# Reading the interface between a minibinder and a CBS domain protein

The target was a CBS domain-containing protein from Alphaproteobacteria.

Target sequence: MTIAAILQERDHEIVHCTPGTSVGDAARLLAERRIGALPVMAAPDGGTSGAVQGIFSERDLLYCLAHEGVAVLDRPVAEVMTSPVISVRRDTAVLDALALMTEQRVRHLPVLEGDGGDGVLVGFLSIGDLVKYRLEKMEREAEAMREYIRSA

Starting binder sequence: SRKERMREKMDEAEENNGTARKIIDKLAKQDAGDDEWVRLLKKLEAIFKRIAELFRQIEELMQ

This is the structural model for those sequences.
């Protein structure tokens, strides 16, 4: 069971921003899209080929506001985002991704494809995405197992 | 009976699914600090391992 399986079930747009996006605009985007984090991409237009520069999250926002007040809203996300980025690949096992998130204390993982430092962003997953998927698989397996027991 | 033992293990697995769902709901709220968040993830991993073991035991009883 790999990250690839989750991405197939969630074939949707990756919402992102650029390093120059203001903290205020990023916060608005998080709220409007009802998401907890944004990958920060150097080349957002038309593609995802740009390097992921960092991650800007609701937790980063709260930290910034707590320490700098509302003046932080005008700063670019590049100055306050979480970097460097910890990422995974499509062929990464879901359990290995969960272990990585636990060990590194990260709540979101970009999924990159390609070699070297300029991999293409093909997914962006939260811890909730991973654990919900695993639970749903186990619930489906339990339902199949109970049906087998009923017929046995 | 063998069938009754399988049902008991299935009941435990489904109860653990319910517990896992509650933990996932807490993680989704994003209101836990990093230490509590890690604790919840480790608990969830243990629950998933238990469910997998219960399924293995049921498969063995099917033989």
């Amino acid at each position: 069971m790999t990250i690839a399986a989750i991405l197939q079930e969630r074939d949707h747009e990756i919402v992102h921003c650029t390093p120059g996006t203001s903290v205020g605009d990023a916060a608005r985007l998080l709220a409007e899209r009802r998401i907890g984090a944004l990958p920060v991409m150097a080349a957002p237009d038309g593609g995802t080929s740009g390097a992921v520069q960092g991650i800007f999250s609701e937790r980063d926002l709260l930290y910034c506001l707590a320490h700098e007040g509302v003046a932080v809203l005008d700063r670019p996300v590049a100055e306050v985002m979480t970097s460097p980025v910890i990422s995974v690949r499509r062929d990464t096992a879901v359990l290995d991704a969960l272990a990585l998130m636990t060990e590194q204390r990260v709540r979101h993982l970009p999924v990159l494809e390609g070699d070297g430092g300029d991999g293409v962003l093909v997914g962006f997953l939260s811890i909730g995405d991973l654990v919900k998927y695993r639970l749903e698989k186990m619930e489906r397996e339990a339902e199949a197992m109970r049906e087998y027991i009923r017929s046995a | 009976s063998r069938k009754e033992r399988m049902r008991e293990k299935m009941d435990e697995a489904e109860e653990n699914n319910g517990t896992a769902r509650k933990i996932i709901d807490k993680l989704a709220k994003q209101d836990a600090g990093d230490d509590e968040w890690v604790r919840l993830l480790k608990k969830l991993e243990a629950i998933f391992k238990r469910i997998a073991e219960l399924f293995r035991q049921i498969e063995e009883l099917m033989q």

All structures and binding effects described here were computed, and none was measured.

## The helix ends and the connecting loop

Round 1 made the binder edits R7E/E59R. R7, in helix 1, had grazed target R146 and I149, and E59, in helix 2, had grazed target M145. Computed binding went up, and the variant became the running best. E7 rested against target I149, while R59 lay on target M145 and formed a salt bridge with target E141. Both swaps plausibly relieved repulsion between like charges, though neither was tested alone.

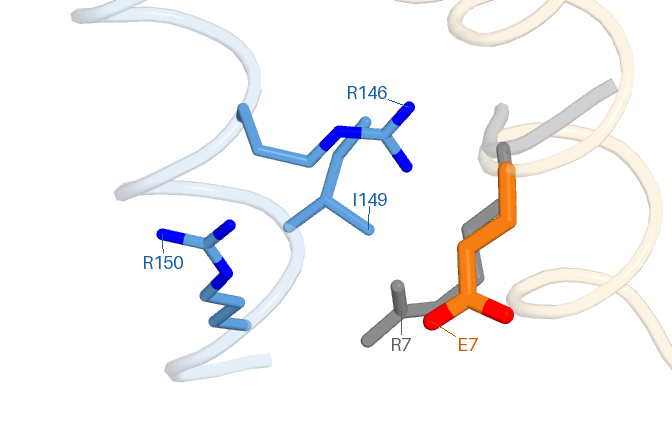
R7E beside target R146, I149 and R150, with the old side chain gray, the new one orange and target residues blue. Throughout, dashed lines are the polar contacts of just the one model drawn; the text follows the consensus of the predictions, so the two can differ.

Round 2 tried A32D in the binder's loop, where the alanine backbone had hydrogen-bonded to target R107. Computed binding hardly moved, and the edit was not kept. D32 only brushed R107, so the added negative charge found no salt bridge.

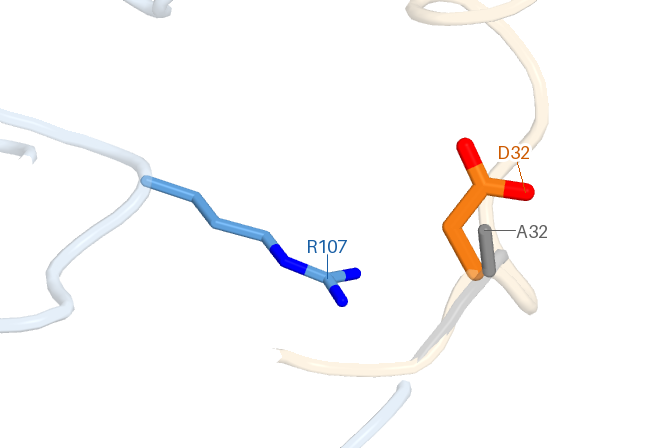
A32D beside target R107.

In round 3, W37E replaced a helix 2 tryptophan that had lain against target V106, R107 and I127. The variant was predicted to bind far worse. E37 formed a salt bridge with R107, but the binder sat in a different pose. A charge pair was apparently a poor substitute for a broad, mostly nonpolar ring.

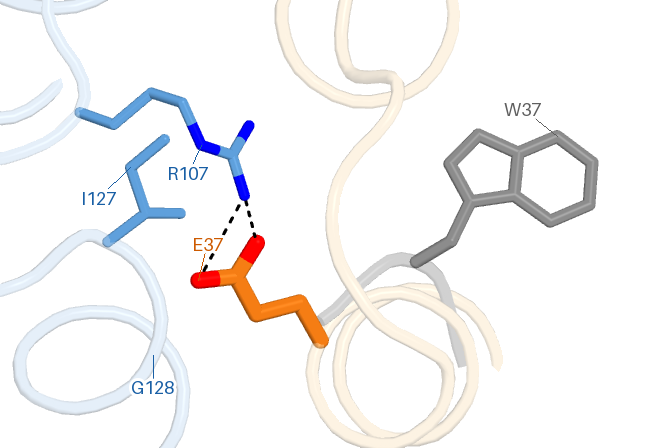
W37E near target R107, I127 and G128, with the old binder laid onto the new pose.

Round 4 tested D35Y, early in helix 2, where the aspartate had made a salt bridge with target R105. Computed binding went down. The tyrosine only skimmed R105, suggesting that this arginine-rich patch was better served by a negative charge at position 35 than by a neutral ring.

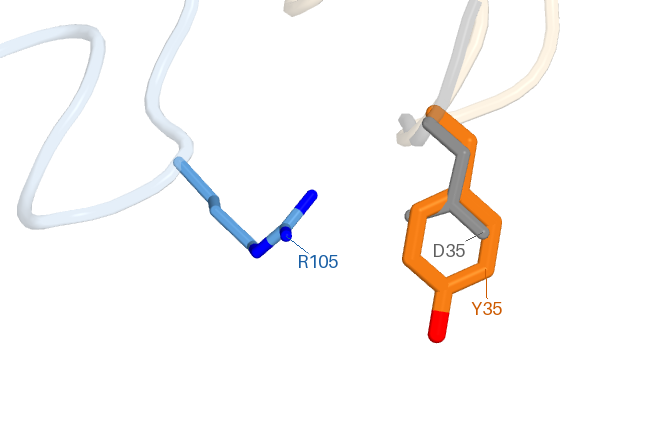
D35Y beside target R105.

Round 5 made D34V in the loop. D34 had formed salt bridges with target R59 and R107 and a backbone hydrogen bond to target R105. Predicted binding stayed about level, and the running best stood. V34 leaned on R105 instead. Perhaps that contact compensated, or the bridges had been worth little, as is common for charge pairs exposed to water.

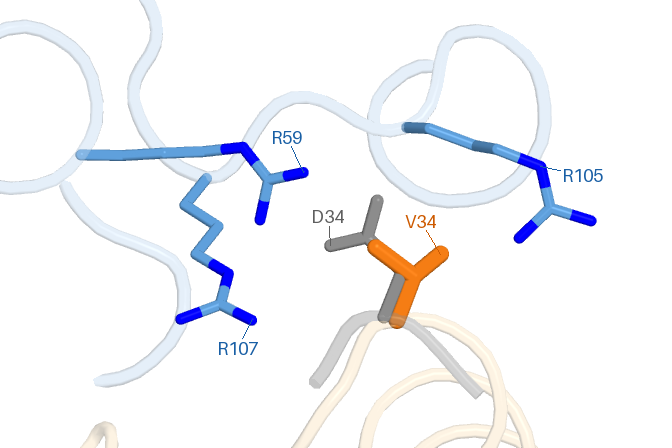
D34V with target R59, R105 and R107.

## The faces of the two helices

Round 6 introduced V38S in helix 2, where the valine had touched target T102 and R105. Computed binding fell sharply. The variant could not be placed reliably on the target, so its contacts were unknown. Serine is smaller and polar, and the loss of nonpolar surface may have unsettled this part of the interface.

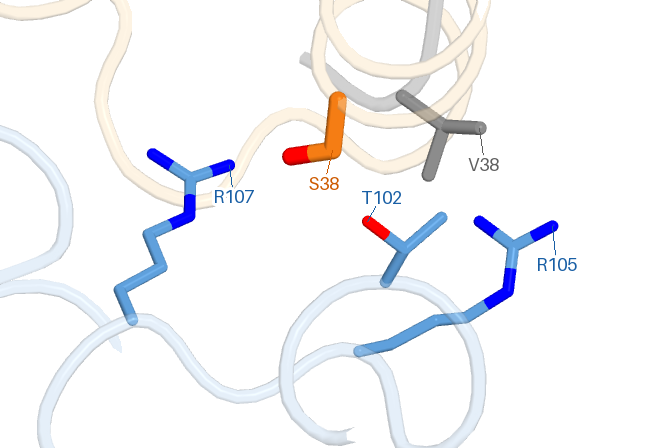
V38S near target T102, R105 and R107, with the variant laid onto the earlier design's pose.

Round 7 combined L27W/M62F. L27, in helix 1, had made no consistent target contact, while M62, at the end of helix 2, had met target M145 and Y148. The pair was predicted to bind worse. In an altered pose, W27 reached target M101, T102, R105, V106, R107 and I127, and F62 retained only Y148. The new tryptophan may have competed for the site used by binder W37, but the effects of the two edits could not be separated.

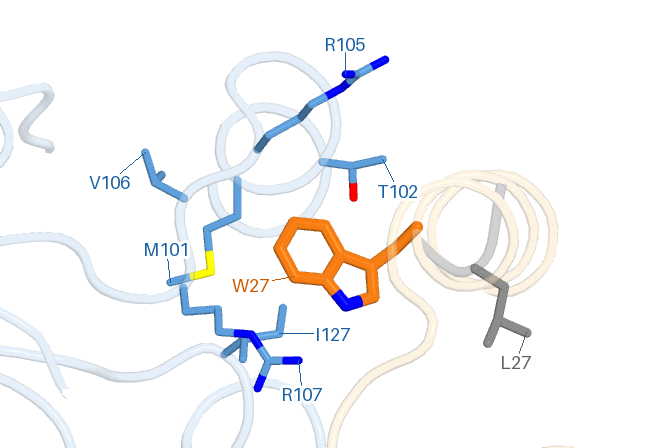
L27W with target M101, T102, R105, V106, R107 and I127, the old binder laid onto the new pose.

In round 8, E45I replaced a helix 2 glutamate that had lacked a regular partner on the target. Computed binding rose, and the edit joined the running best. I45 settled against target L98, and nearby binder F48 gained contact with target L95 and L98. Exchanging a charge for a branched hydrocarbon probably extended the hydrophobic interface over these leucines.

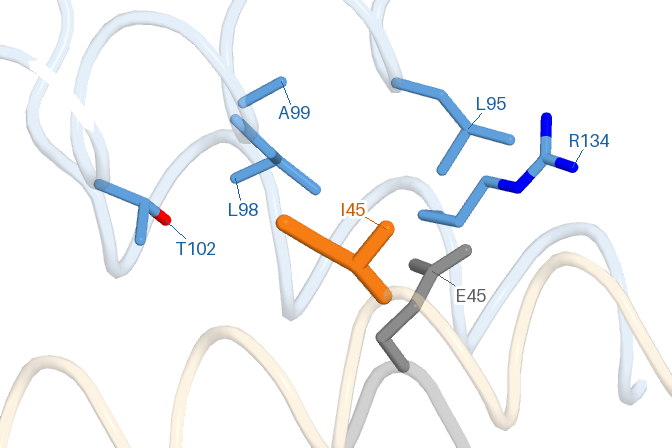
E45I with target L95, L98, A99, T102 and R134.

Round 9 paired R21E/A52K. R21, in helix 1, had lain along target L135 and formed a salt bridge with target E139; A52, in helix 2, had lightly touched target R134 and M138. Predicted binding was far worse. The pose changed, and neither new residue held a lasting contact. Repulsion of E21 by target E139, or of K52 by target R134, could have contributed.

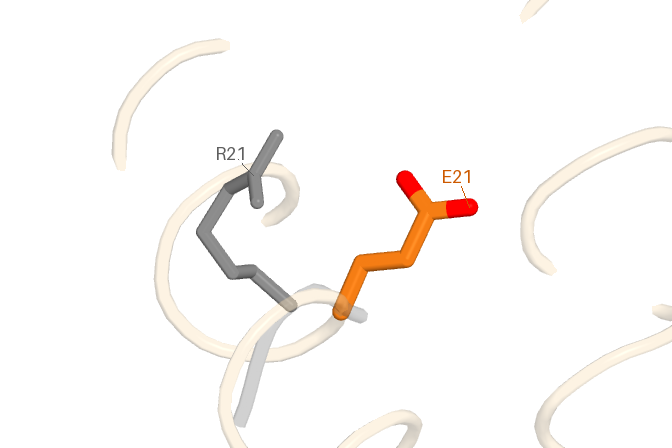
R21E, with the old binder laid onto the new pose and no target residue close enough to draw.

## The loop and its flanking helices

Round 10 tried Q30L at a loop position that had made no persistent contact with the target. The variant was predicted to bind better and became the running best. L30 did not engage the target either, but its neighbors' contacts shifted: A32 met target E58, the D34 backbone hydrogen-bonded to target R107, and D35 formed a salt bridge with target R59. Binder V38 lost contact with target T102. The benefit seemed indirect, perhaps arising from a better-seated loop.

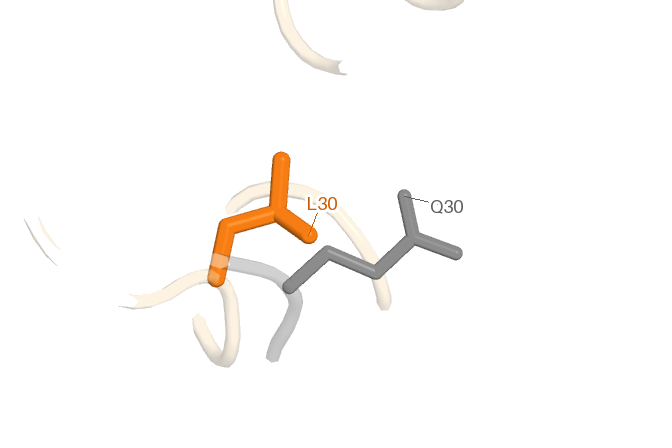
Q30L, with no target residue close enough to draw.

Round 11 made G33E/L44F. G33, in the loop, had brushed target R59 and L62, and L44, in helix 2, had rested on target V131. Computed binding dropped steeply, and no dependable model of the complex emerged. The loop may have needed glycine's backbone freedom, or the ring may have crowded V131; this round could not tell which.

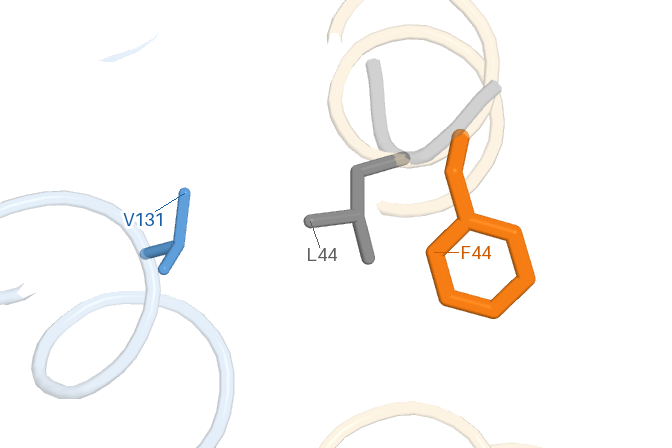
L44F beside target V131, with the variant laid onto the earlier design's pose.

In round 12, E14L replaced a helix 1 glutamate that had formed a salt bridge with target R146. Computed binding was essentially unchanged, so E14 stayed. L14 lay against R146, and binder D11 lost its own bridge to that arginine. Meanwhile binder K3 hydrogen-bonded to the backbone of target A152, and binder M62 touched target M145. The gains and losses may have cancelled.

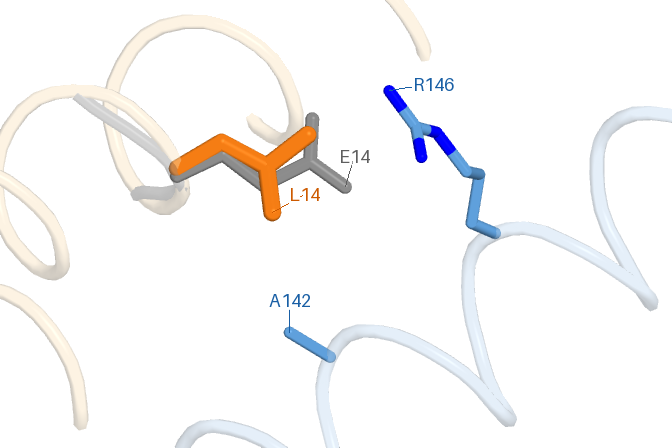
E14L with target A142 and R146.

## The N terminus and helix 2

Round 13 tested K3Y near the binder's N terminus, where the lysine had touched target I149. The variant was predicted to bind about equally well and was set aside. Y3 met target A152 instead, and binder M62 gained target M145. Exchanging contacts at this edge of the interface appeared to matter little.

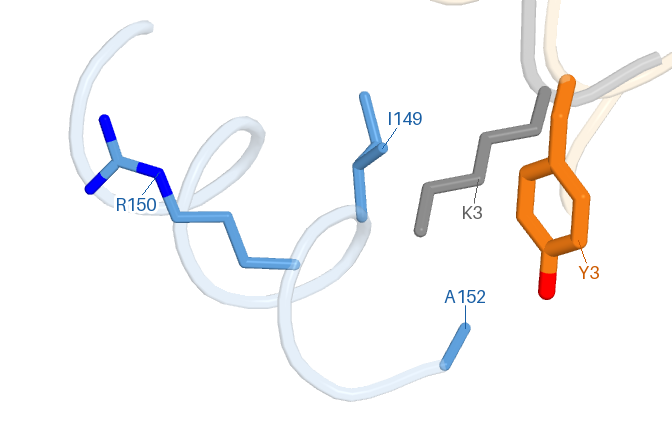
K3Y with target I149, R150 and A152.

Round 14 combined L41F/I58T in helix 2. L41 had nestled among target L98, T102 and I127, and I58 had touched target M145. Computed binding went down. F41 exchanged L98 for target V131, while T58 still reached M145. Contacts shifted elsewhere too: binder N17 traded its packing against target L135 and E139 for a hydrogen bond to E139. Either the larger ring or the more polar threonine could have been responsible for the decline.

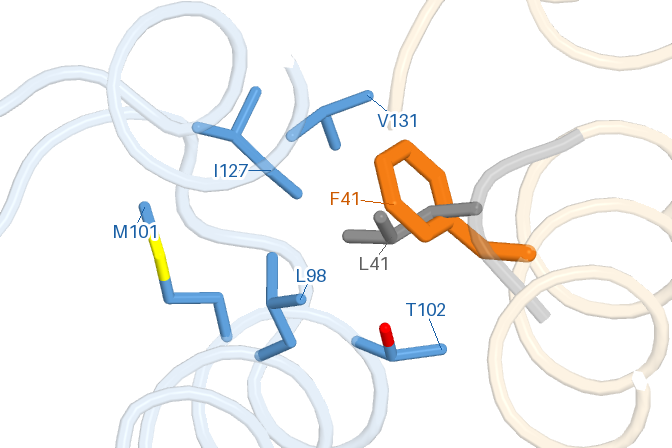
L41F, made together with I58T, among target L98, M101, T102, I127 and V131.

Round 15 made L41F alone, again replacing the leucine that had met target L98, T102 and I127. This variant was predicted to bind far worse than the running best. F41 kept those partners and added target V131, but binder A32 lost target E58, and both A32 and D34 lost their backbone hydrogen bonds to target R107. The ring's bulk probably disturbed the surrounding fit. The contacts did not clearly explain why the loss had been milder alongside I58T.

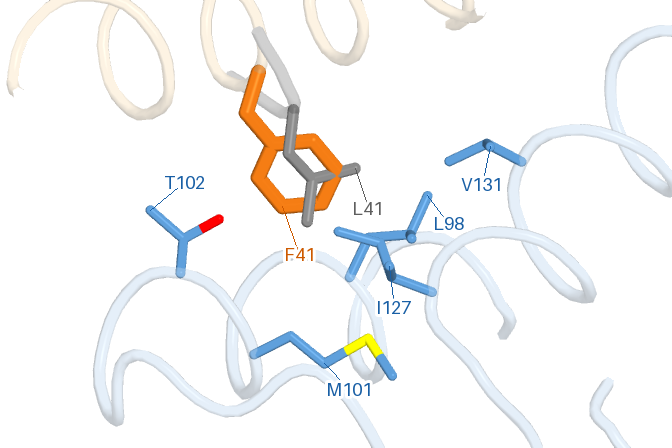
L41F alone, among target L98, M101, T102, I127 and V131.

Round 16 tried W37F. In the running best, the tryptophan spanned target M101, R105, V106, R107 and I127. Computed binding declined. F37 reached only R107 and I127, and the backbone hydrogen bonds from binder A32 and D34 to R107 disappeared, although binder L30 gained one. Aromatic character alone seemed insufficient without tryptophan's breadth.

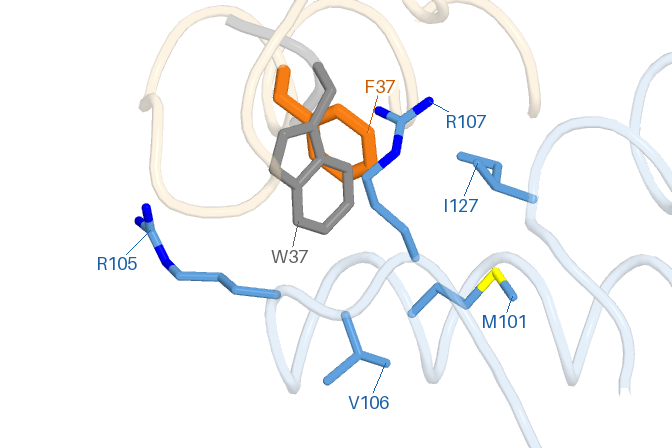
W37F with target M101, R105, V106, R107 and I127.

Round 17 made W37L/F55I, changing that same tryptophan and a helix 2 phenylalanine that had covered target M138, E141, A142 and M145. The variant was predicted to bind worse. The binder took another pose, with L37 against target I127 and V131, and I55 against M145 alone. Both smaller side chains probably filled their sites less well, though their shares of the loss were unknown.

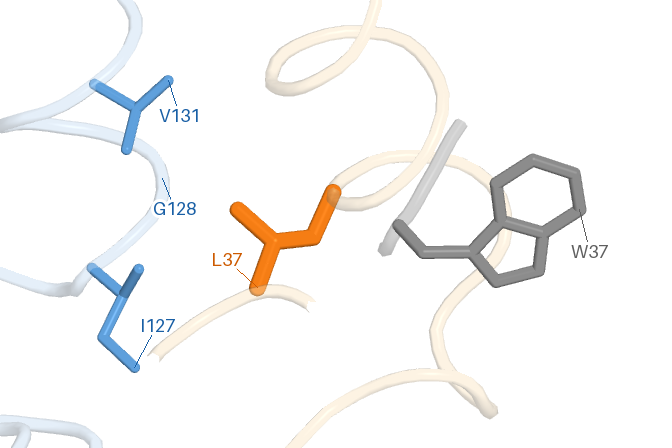
W37L near target I127, G128 and V131, with the old binder laid onto the new pose.

In round 18, K3W replaced the lysine that had rested on target I149. Computed binding held about steady, and the running best was retained. W3 touched target I149 and A152. As with tyrosine, a ring here apparently offered no net advantage.

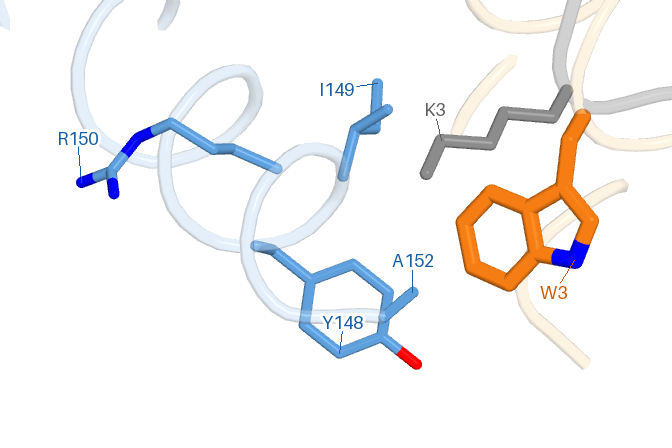
K3W with target Y148, I149, R150 and A152.

## The whole interface

The best design overall carried R7E/Q30L/E45I/E59R and was predicted to bind far better than the start.

Final binder sequence: SRKERMEEKMDEAEENNGTARKIIDKLAKLDAGDDEWVRLLKKLIAIFKRIAELFRQIRELMQ

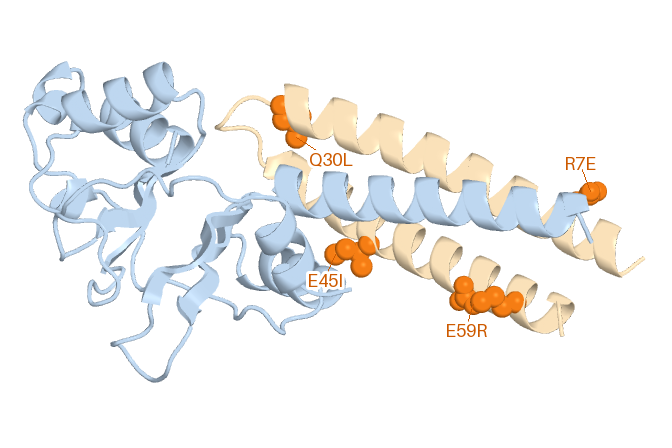
The final complex, with the target pale blue, the binder pale orange and side chains that differ from the start as orange spheres.

The predictions favored a closely fitted hydrophobic face on binder helix 2: tryptophan at 37 against target R105 to R107 and I127, valine at 38, leucine at 41, and isoleucine at 45 against target L98. Binder L44, F48, F55 and I58 continued that face from target V131 to M145, with M10 and I24 alongside, although none of these was edited alone.

Around that core, the favored design matched charges: binder D35 with target R59, R21 with target E139, and R59 with target E141. The evidence for binder R21 and R59, as for E7, came only from paired edits. Leucine at binder position 30 seemed to help indirectly, while positions 3, 14, 32 and 34 tolerated the edits tried without gain.

The predictions argued against shrinking or charging binder W37, putting serine at 38, enlarging L41 to phenylalanine and replacing D35 with tyrosine. They also cautioned against edits that moved the binder, since every variant with a different pose was predicted to bind worse, even when it made new contacts.